# Editing a nanobody against a RelE/StbE family toxin

The target is a bacterial addiction module toxin of the RelE/StbE family.

Target sequence: MTAYKFVTTTTFDKEFKKLDKNVQKIIAKYIKSNLINSTNPFLKGKALTANLKGIWRYRIMNYRLLVEIKEEKFIIKALSIGHRREIYNLK

Starting nanobody, numbered sequentially rather than by an antibody scheme: QVQLAESGGGLVQPGGSLRLSCSASGGIFDLYSFGWYRQAPGKQRELVASIAPKALGITNYADSVKGRFTISRDNVEKRVYLEMNNLKPEDTAVYYCNAAYDTEEYWGQGTQVTVSS

Nothing here is measured in a lab: every structure and every effect on binding is a computed prediction.

## Round 1: N98K

The binder's N98, in CDR3, hydrogen bonds to target K5. The edit N98K is predicted to be strongly affinity-reducing, so the starting design remains the current lead.

The variant has no reliable pose from which to read contacts. A likely cause is that lysine cannot accept the hydrogen bond and brings a positive charge close to another.

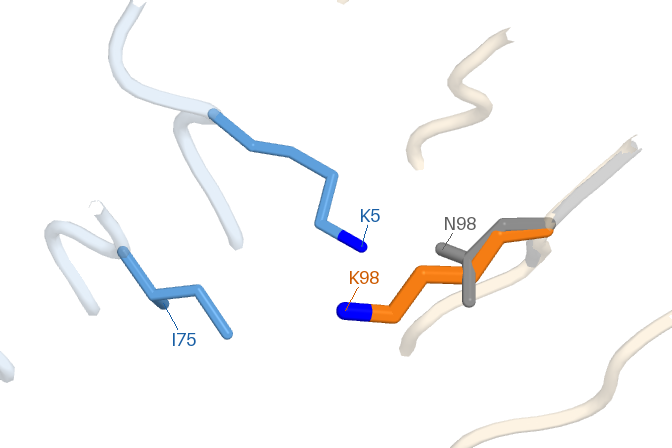
N98K laid onto the earlier pose near target K5 and I75, with the old side chain gray, the new one orange and target residues blue. Here and below, any dashes link polar atoms that lie close in one sampled model; some don't hold up in repeat predictions, and the text doesn't count them.

## Round 2: Y101L

The binder's Y101, also in CDR3, rests against target T8 and T9 and hydrogen bonds to T10 and D13. In the prediction, Y101L renders the binder far less potent at binding the target, and it is dropped.

No convincing complex emerges. Leucine's side chain cannot hydrogen bond, so it probably suits this patch of threonines and aspartate poorly.

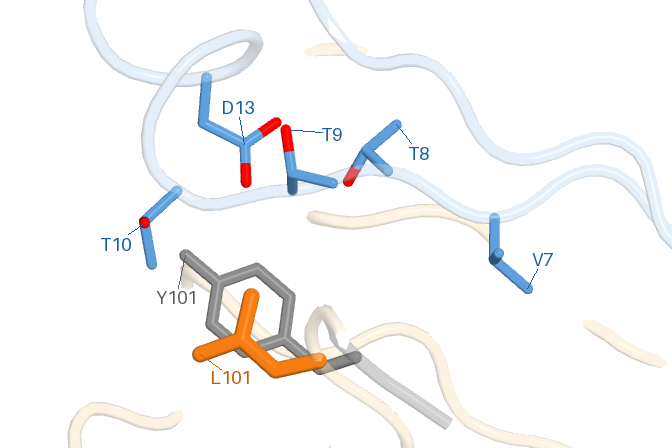
Y101L beside target V7, T8, T9, T10 and D13.

## Round 3: A100E

The binder's A100, in CDR3, packs against target V7. Compared with the current lead, A100E is predicted to enhance affinity, and it is carried forward.

E100 keeps the V7 contact, lies along target K5 and forms a salt bridge with it. The binder's E105 gives up its own bridge to K5, while Y101 gains packing on target D13. The lysine thus changes partners, and position 100 may simply be the better place from which to pair with it.

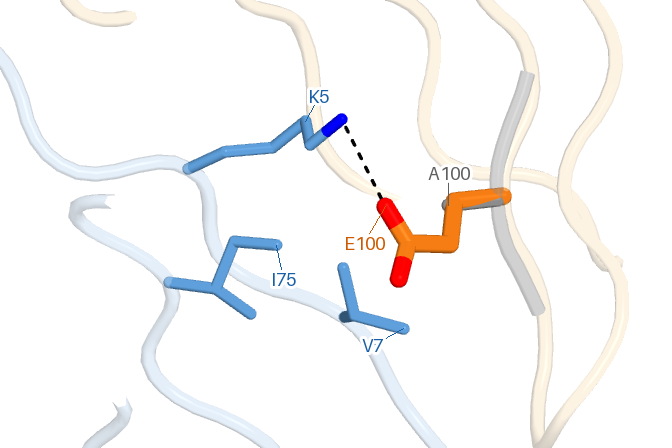
A100E with target K5, V7 and I75.

## Round 4: S33L/I58Q/Y101E

The binder's S33, in CDR1, hydrogen bonds to the backbone of target F6 and touches V7. Its I58, in CDR2, packs against target A28, I31, K32 and I36, and its Y101 bonds to target T10 and D13. The predicted effect of S33L/I58Q/Y101E is a large loss of affinity, and the current lead stands.

The pose is too uncertain to interpret. Leucine lacks serine's hydroxyl, glutamine brings polarity to a mostly greasy patch, and glutamate could repel D13. Any of these might contribute.

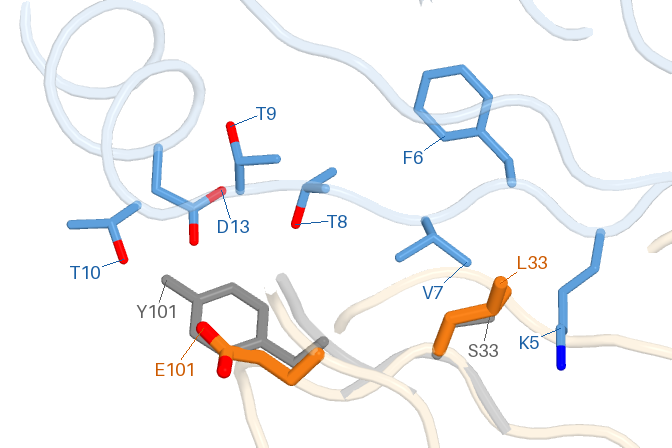
Y101E and S33L laid onto the earlier pose, near target K5 through T10 and D13.

## Round 5: D102E

The binder's D102, in CDR3, pairs backbone to backbone with target T8, touches T9, and hydrogen bonds to T10 and, through its backbone, to K77. D102E is modelled as making the binder much less potent, and it is set aside.

No dependable pose results. The edit keeps the charge and adds only a methylene, so the size of the loss is unexplained and may be particular to this lead.

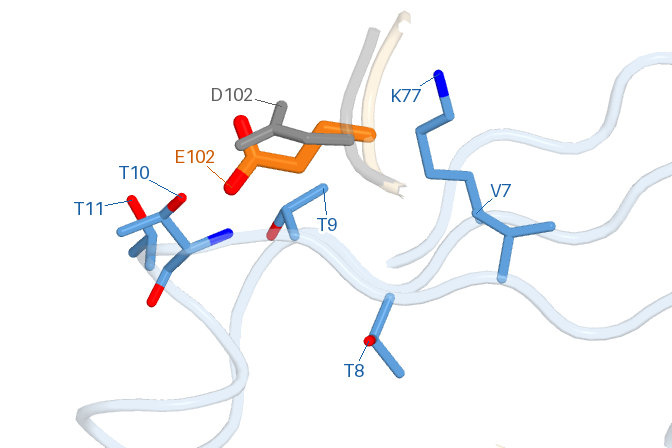
D102E laid onto the earlier pose, beside target V7 through T11 and K77.

## Round 6: L31N/L56Y/Y101H

The binder's L31, in CDR1, only grazes target T8 and D13. Its L56, in CDR2, packs against target F6, F16 and A28, while its Y101 contacts target T8, T9, T10 and D13. Relative to the current lead, L31N/L56Y/Y101H is expected to raise affinity, and all three edits are kept.

Y56 packs against target F6, T8, F12 and F16 and hydrogen bonds to D13. H101 touches T10 and also bonds to D13, while N31 stays marginal. Elsewhere, the binder's I58 reaches target F6, its N60 bonds to the backbone of target I36, and its P53 loses packing on T8. Tyrosine plausibly suits an aromatic patch with an acidic rim, though this round cannot assign the credit.

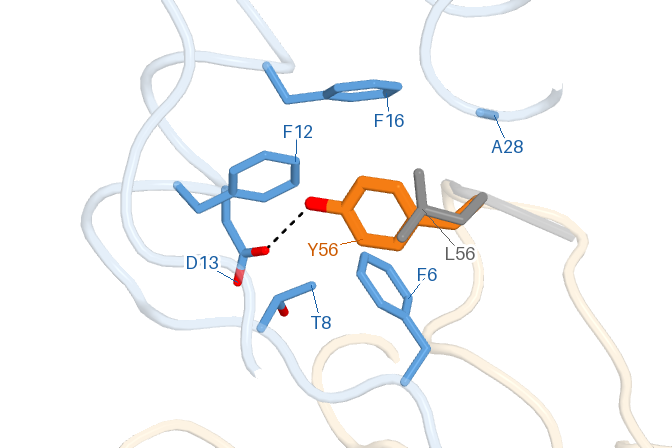
L56Y among target F6, T8, F12, D13, F16 and A28.

## Round 7: D102E

The same edit is now made in the updated lead, where the binder's D102 still contacts target T8, T9, T10 and K77. Here D102E is predicted to be roughly affinity-neutral, and the lead keeps its aspartate.

E102 reproduces all of those contacts. Several involve the binder's backbone, which may explain why a longer side chain can fit. The contrast with round 5 shows that an edit's predicted effect can depend on the rest of the design.

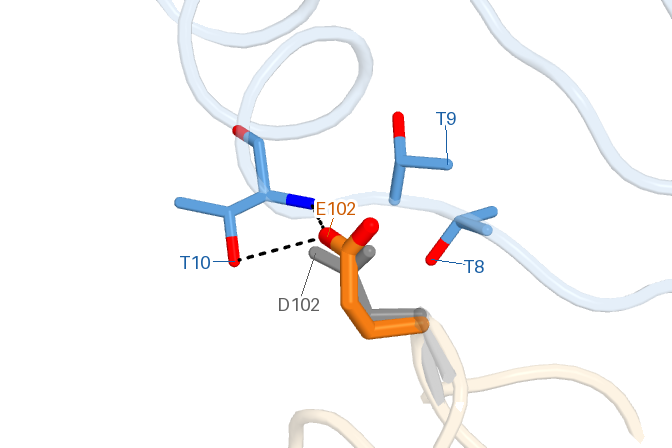
D102E next to target T8, T9 and T10.

## Round 8: H101Y

The binder's H101 touches target T10 and hydrogen bonds to D13. Restoring tyrosine with H101Y leaves the binder neither clearly more nor less potent in the prediction, so histidine stays.

Y101 packs against target T8 and T9 and bonds to T10 and D13. Either ring can donate a hydrogen bond to D13, which the leucine and glutamate tried earlier cannot. The tie also suggests that the gain in round 6 owes more to the other edits.

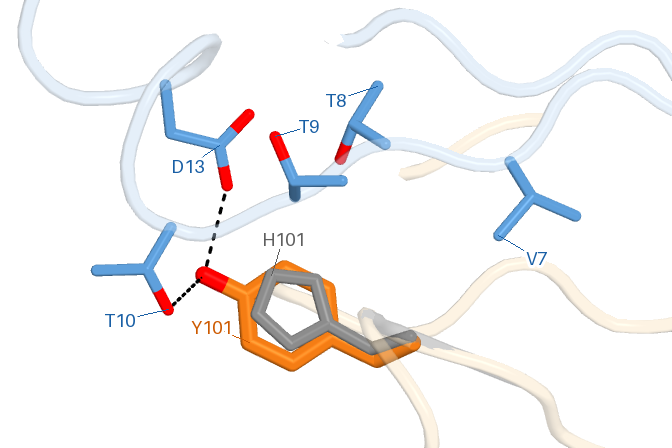
H101Y beside target V7, T8, T9, T10 and D13.

## Round 9: A55I

The binder's A55, in CDR2, makes only glancing contact with target F16. Compared with the current lead, A55I is predicted to strengthen binding, and it joins the lead.

I55 packs against target F16 and K17, and the binder's D102 gains packing on target T10. The larger hydrophobic side chain probably covers helix surface that alanine leaves exposed, including the hydrocarbon part of the lysine.

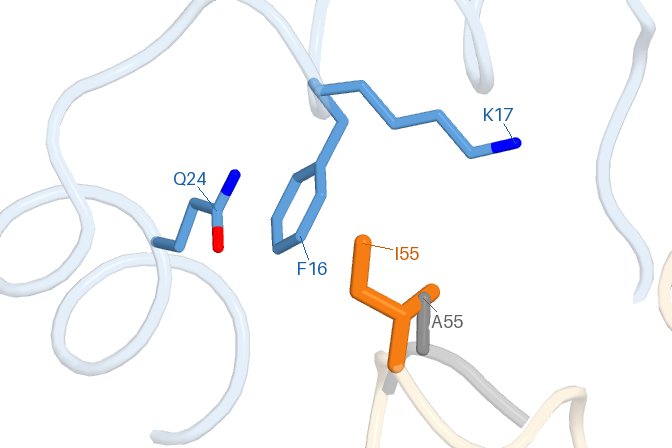
A55I near target F16, K17 and Q24.

## Round 10: P53N/D102E/E105Q

The binder's P53, in CDR2, brushes target T8. Its D102 holds target T8 through T10 and K77, and its E105, in CDR3, has no stable contact. P53N/D102E/E105Q comes out as strongly affinity-reducing in the prediction and is discarded.

N53 makes no lasting contact, and Q105 only skims target K5. E102 keeps the backbone bonds but loses its packing on T10 and its bond to that side chain. These modest changes do not fully explain the drop. Removing proline may also loosen CDR2.

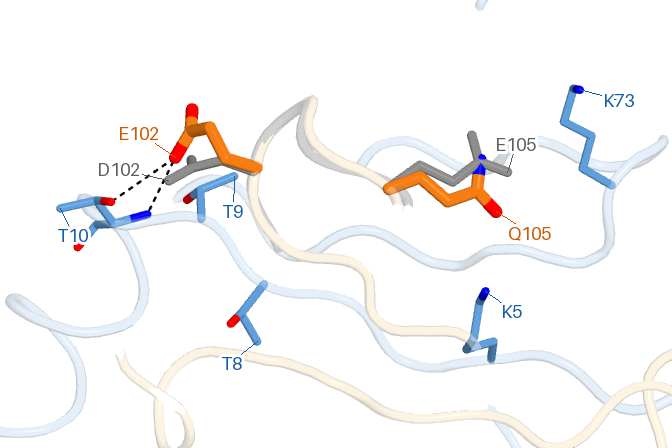
D102E and E105Q with target K5, T8, T9, T10 and K73.

## Round 11: A52Y/Y56W/D102F

The binder's A52, in CDR2, lightly touches target F6. Its Y56 sits against target F6, T8, F12 and F16 and bonds to D13, and its D102 bonds to target T8, T10 and K77. A52Y/Y56W/D102F is expected to render the binder far less potent, and the lead is unchanged.

The complex cannot be modelled with confidence. Every edit adds bulk, so crowding is plausible, as is the loss of the polar groups that meet D13 and T10.

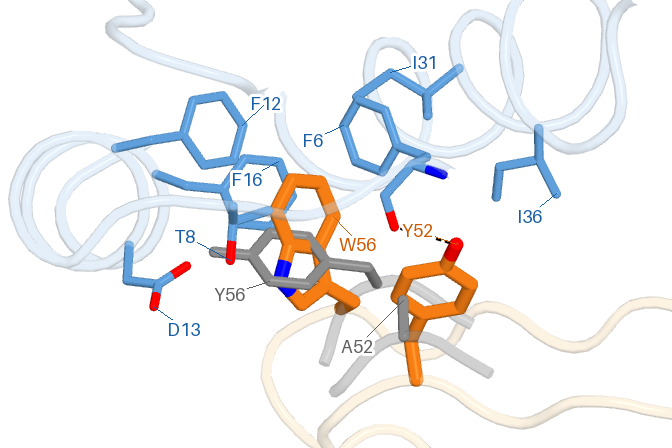
Y56W and A52Y amid target F6, T8, F12, D13, F16, I31 and I36.

## Round 12: I55D/Y56D/E100Q

The binder's I55 and Y56 cover target F16 and its surroundings, while its E100 forms the salt bridge with target K5. Against the current lead, I55D/Y56D/E100Q is predicted to reduce affinity sharply, and none of the edits is retained.

There is no trustworthy pose. The aspartates would place negative charge against phenylalanines and near target D13, and glutamine cannot form the salt bridge. Their separate effects are unknown.

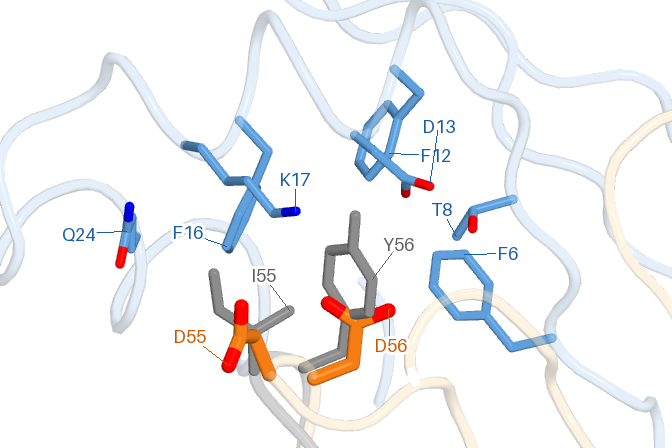
Y56D and I55D laid onto the earlier pose, near target F6, T8, F12, D13, F16, K17 and Q24.

## Round 13: N31L/A52G/H101Y

The binder's N31 and A52 just reach target T8 and F6, respectively. Its H101 packs against target T9 and T10 and bonds to D13. The computed verdict on N31L/A52G/H101Y is a large fall in affinity, so the lead stays.

The binder's L31 and G52 remain peripheral, and Y101 bonds to target T10 and D13. The binder's P53 gains packing on target F6, while its D102 loses packing on T10. The contacts do not account for the result. Since H101Y alone is neutral in round 8, the other edits are suspects, perhaps through loop shape or flexibility.

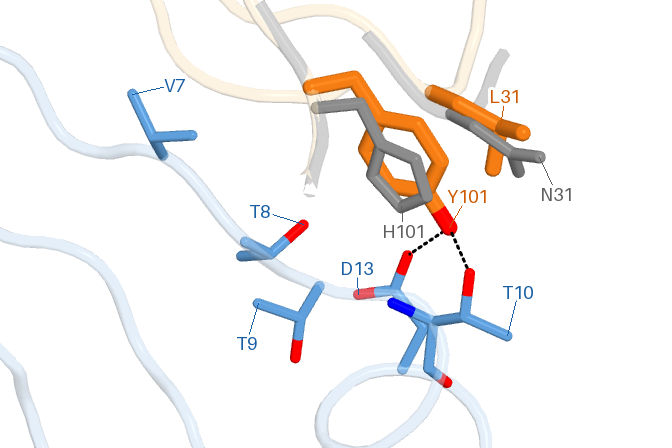
H101Y and N31L with target V7, T8, T9, T10 and D13.

## Round 14: S33V/Y56N/I58M

The binder's S33 bonds to the backbone of target F6, its Y56 occupies the aromatic patch, and its I58 packs against target F6, I31 and I36. S33V/Y56N/I58M makes the modelled binder much less potent and is not adopted.

No confident arrangement is found. Valine removes a hydroxyl, asparagine offers far less packing surface than tyrosine, and methionine replaces a branched side chain with a flexible one. Any or all could matter.

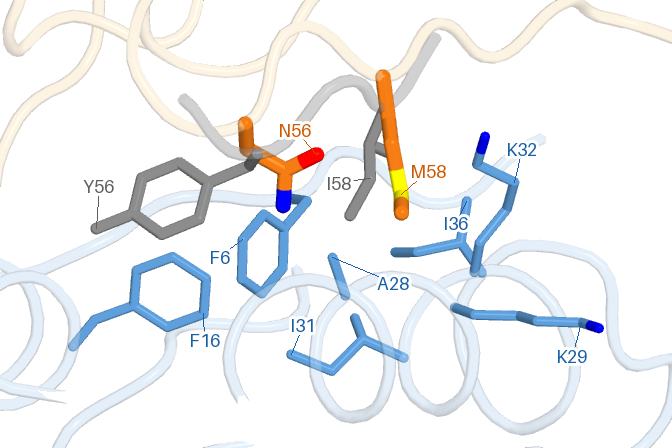
Y56N and I58M laid onto the earlier pose, near target F6, F16, A28, K29, I31, K32 and I36.

## Round 15: S50Q/I55S/I58Q

In the binder's CDR2, S50 touches target K5, I55 packs against target F16 and K17, and I58 against target F6, I31 and I36. Compared with the current lead, S50Q/I55S/I58Q is predicted to weaken binding greatly, and it is left behind.

Q50 adds a hydrogen bond to the backbone of target F6. However, S55 barely reaches target F16 and A28, and Q58 lies against target K32 and I36, away from F6 and I31. The binder's Y56 loses its bond to D13, and framework contacts around target M1 and K5 rearrange. The lost hydrophobic packing probably outweighs the new bond.

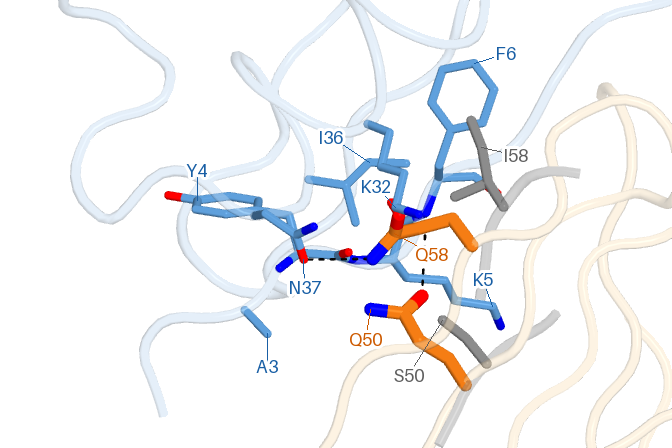
I58Q and S50Q beside target A3 through F6, K32, I36 and N37.

## Round 16: P53L/H101Y/D102Q

The binder's P53 grazes target T8, its H101 bonds to target D13, and its D102 contacts target T8 through T10 and K77. P53L/H101Y/D102Q is predicted to be strongly affinity-reducing, and the current lead is retained.

The variant yields no credible pose. Tyrosine at 101 is tolerated in round 8, so losing the proline or the acid at 102 is the likelier cause, though neither change is tested alone.

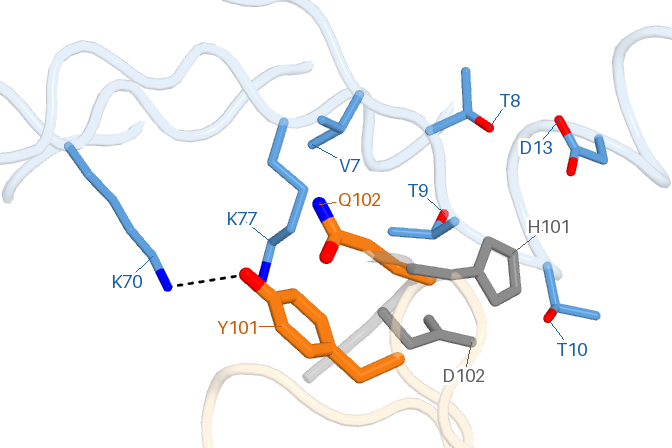
D102Q and H101Y near target V7 through T10, D13, K70 and K77.

## What this target wants from a binder

The best design overall is the lead from round 9, carrying L31N/A55I/L56Y/A100E/Y101H. It has a confidently modelled interface and is predicted to bind far better than the starting nanobody.

Final sequence: QVQLAESGGGLVQPGGSLRLSCSASGGIFDNYSFGWYRQAPGKQRELVASIAPKIYGITNYADSVKGRFTISRDNVEKRVYLEMNNLKPEDTAVYYCNAEHDTEEYWGQGTQVTVSS

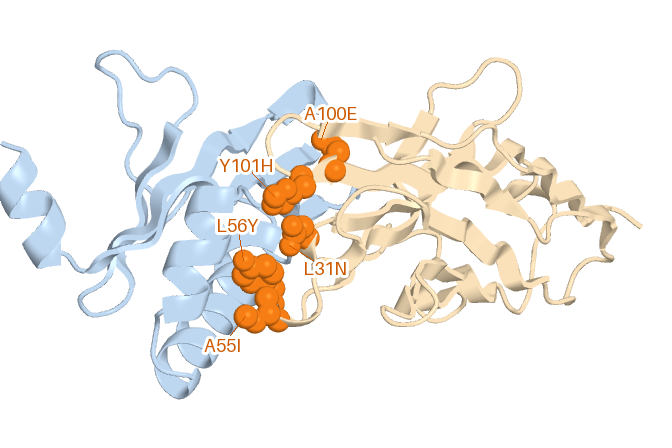
The final complex, with the target pale blue, the binder pale orange and the side chains that differ from the start as orange spheres.

Around target K5, the predictions favor acidic and hydrogen-bond-accepting partners: the binder's E100 and N98, supported by its framework Y37. Along the same stretch of target, the binder's S33 bonds to the backbone of F6 and its D102 pairs with T8. The binder's framework L47, N60 and D63 hold the target's N-terminal end.

On the hydrophobic surface formed by target F6, F12, F16, I31 and I36, the predictions favor isoleucine at binder positions 55 and 58 and tyrosine at 56, whose hydroxyl can reach target D13. Position 101 suits a ring that donates a hydrogen bond to D13, either histidine or tyrosine. Aspartate is the safer choice at 102, since tolerance of glutamate depends on context.

The predictions argue against a positive charge at binder position 98 and leucine at 101. With less certainty, because the edits come in groups, they also disfavor small polar or acidic residues at 55 and 56, glutamine at 58, added bulk across 52, 56 and 102, and replacing S33, A52 or P53.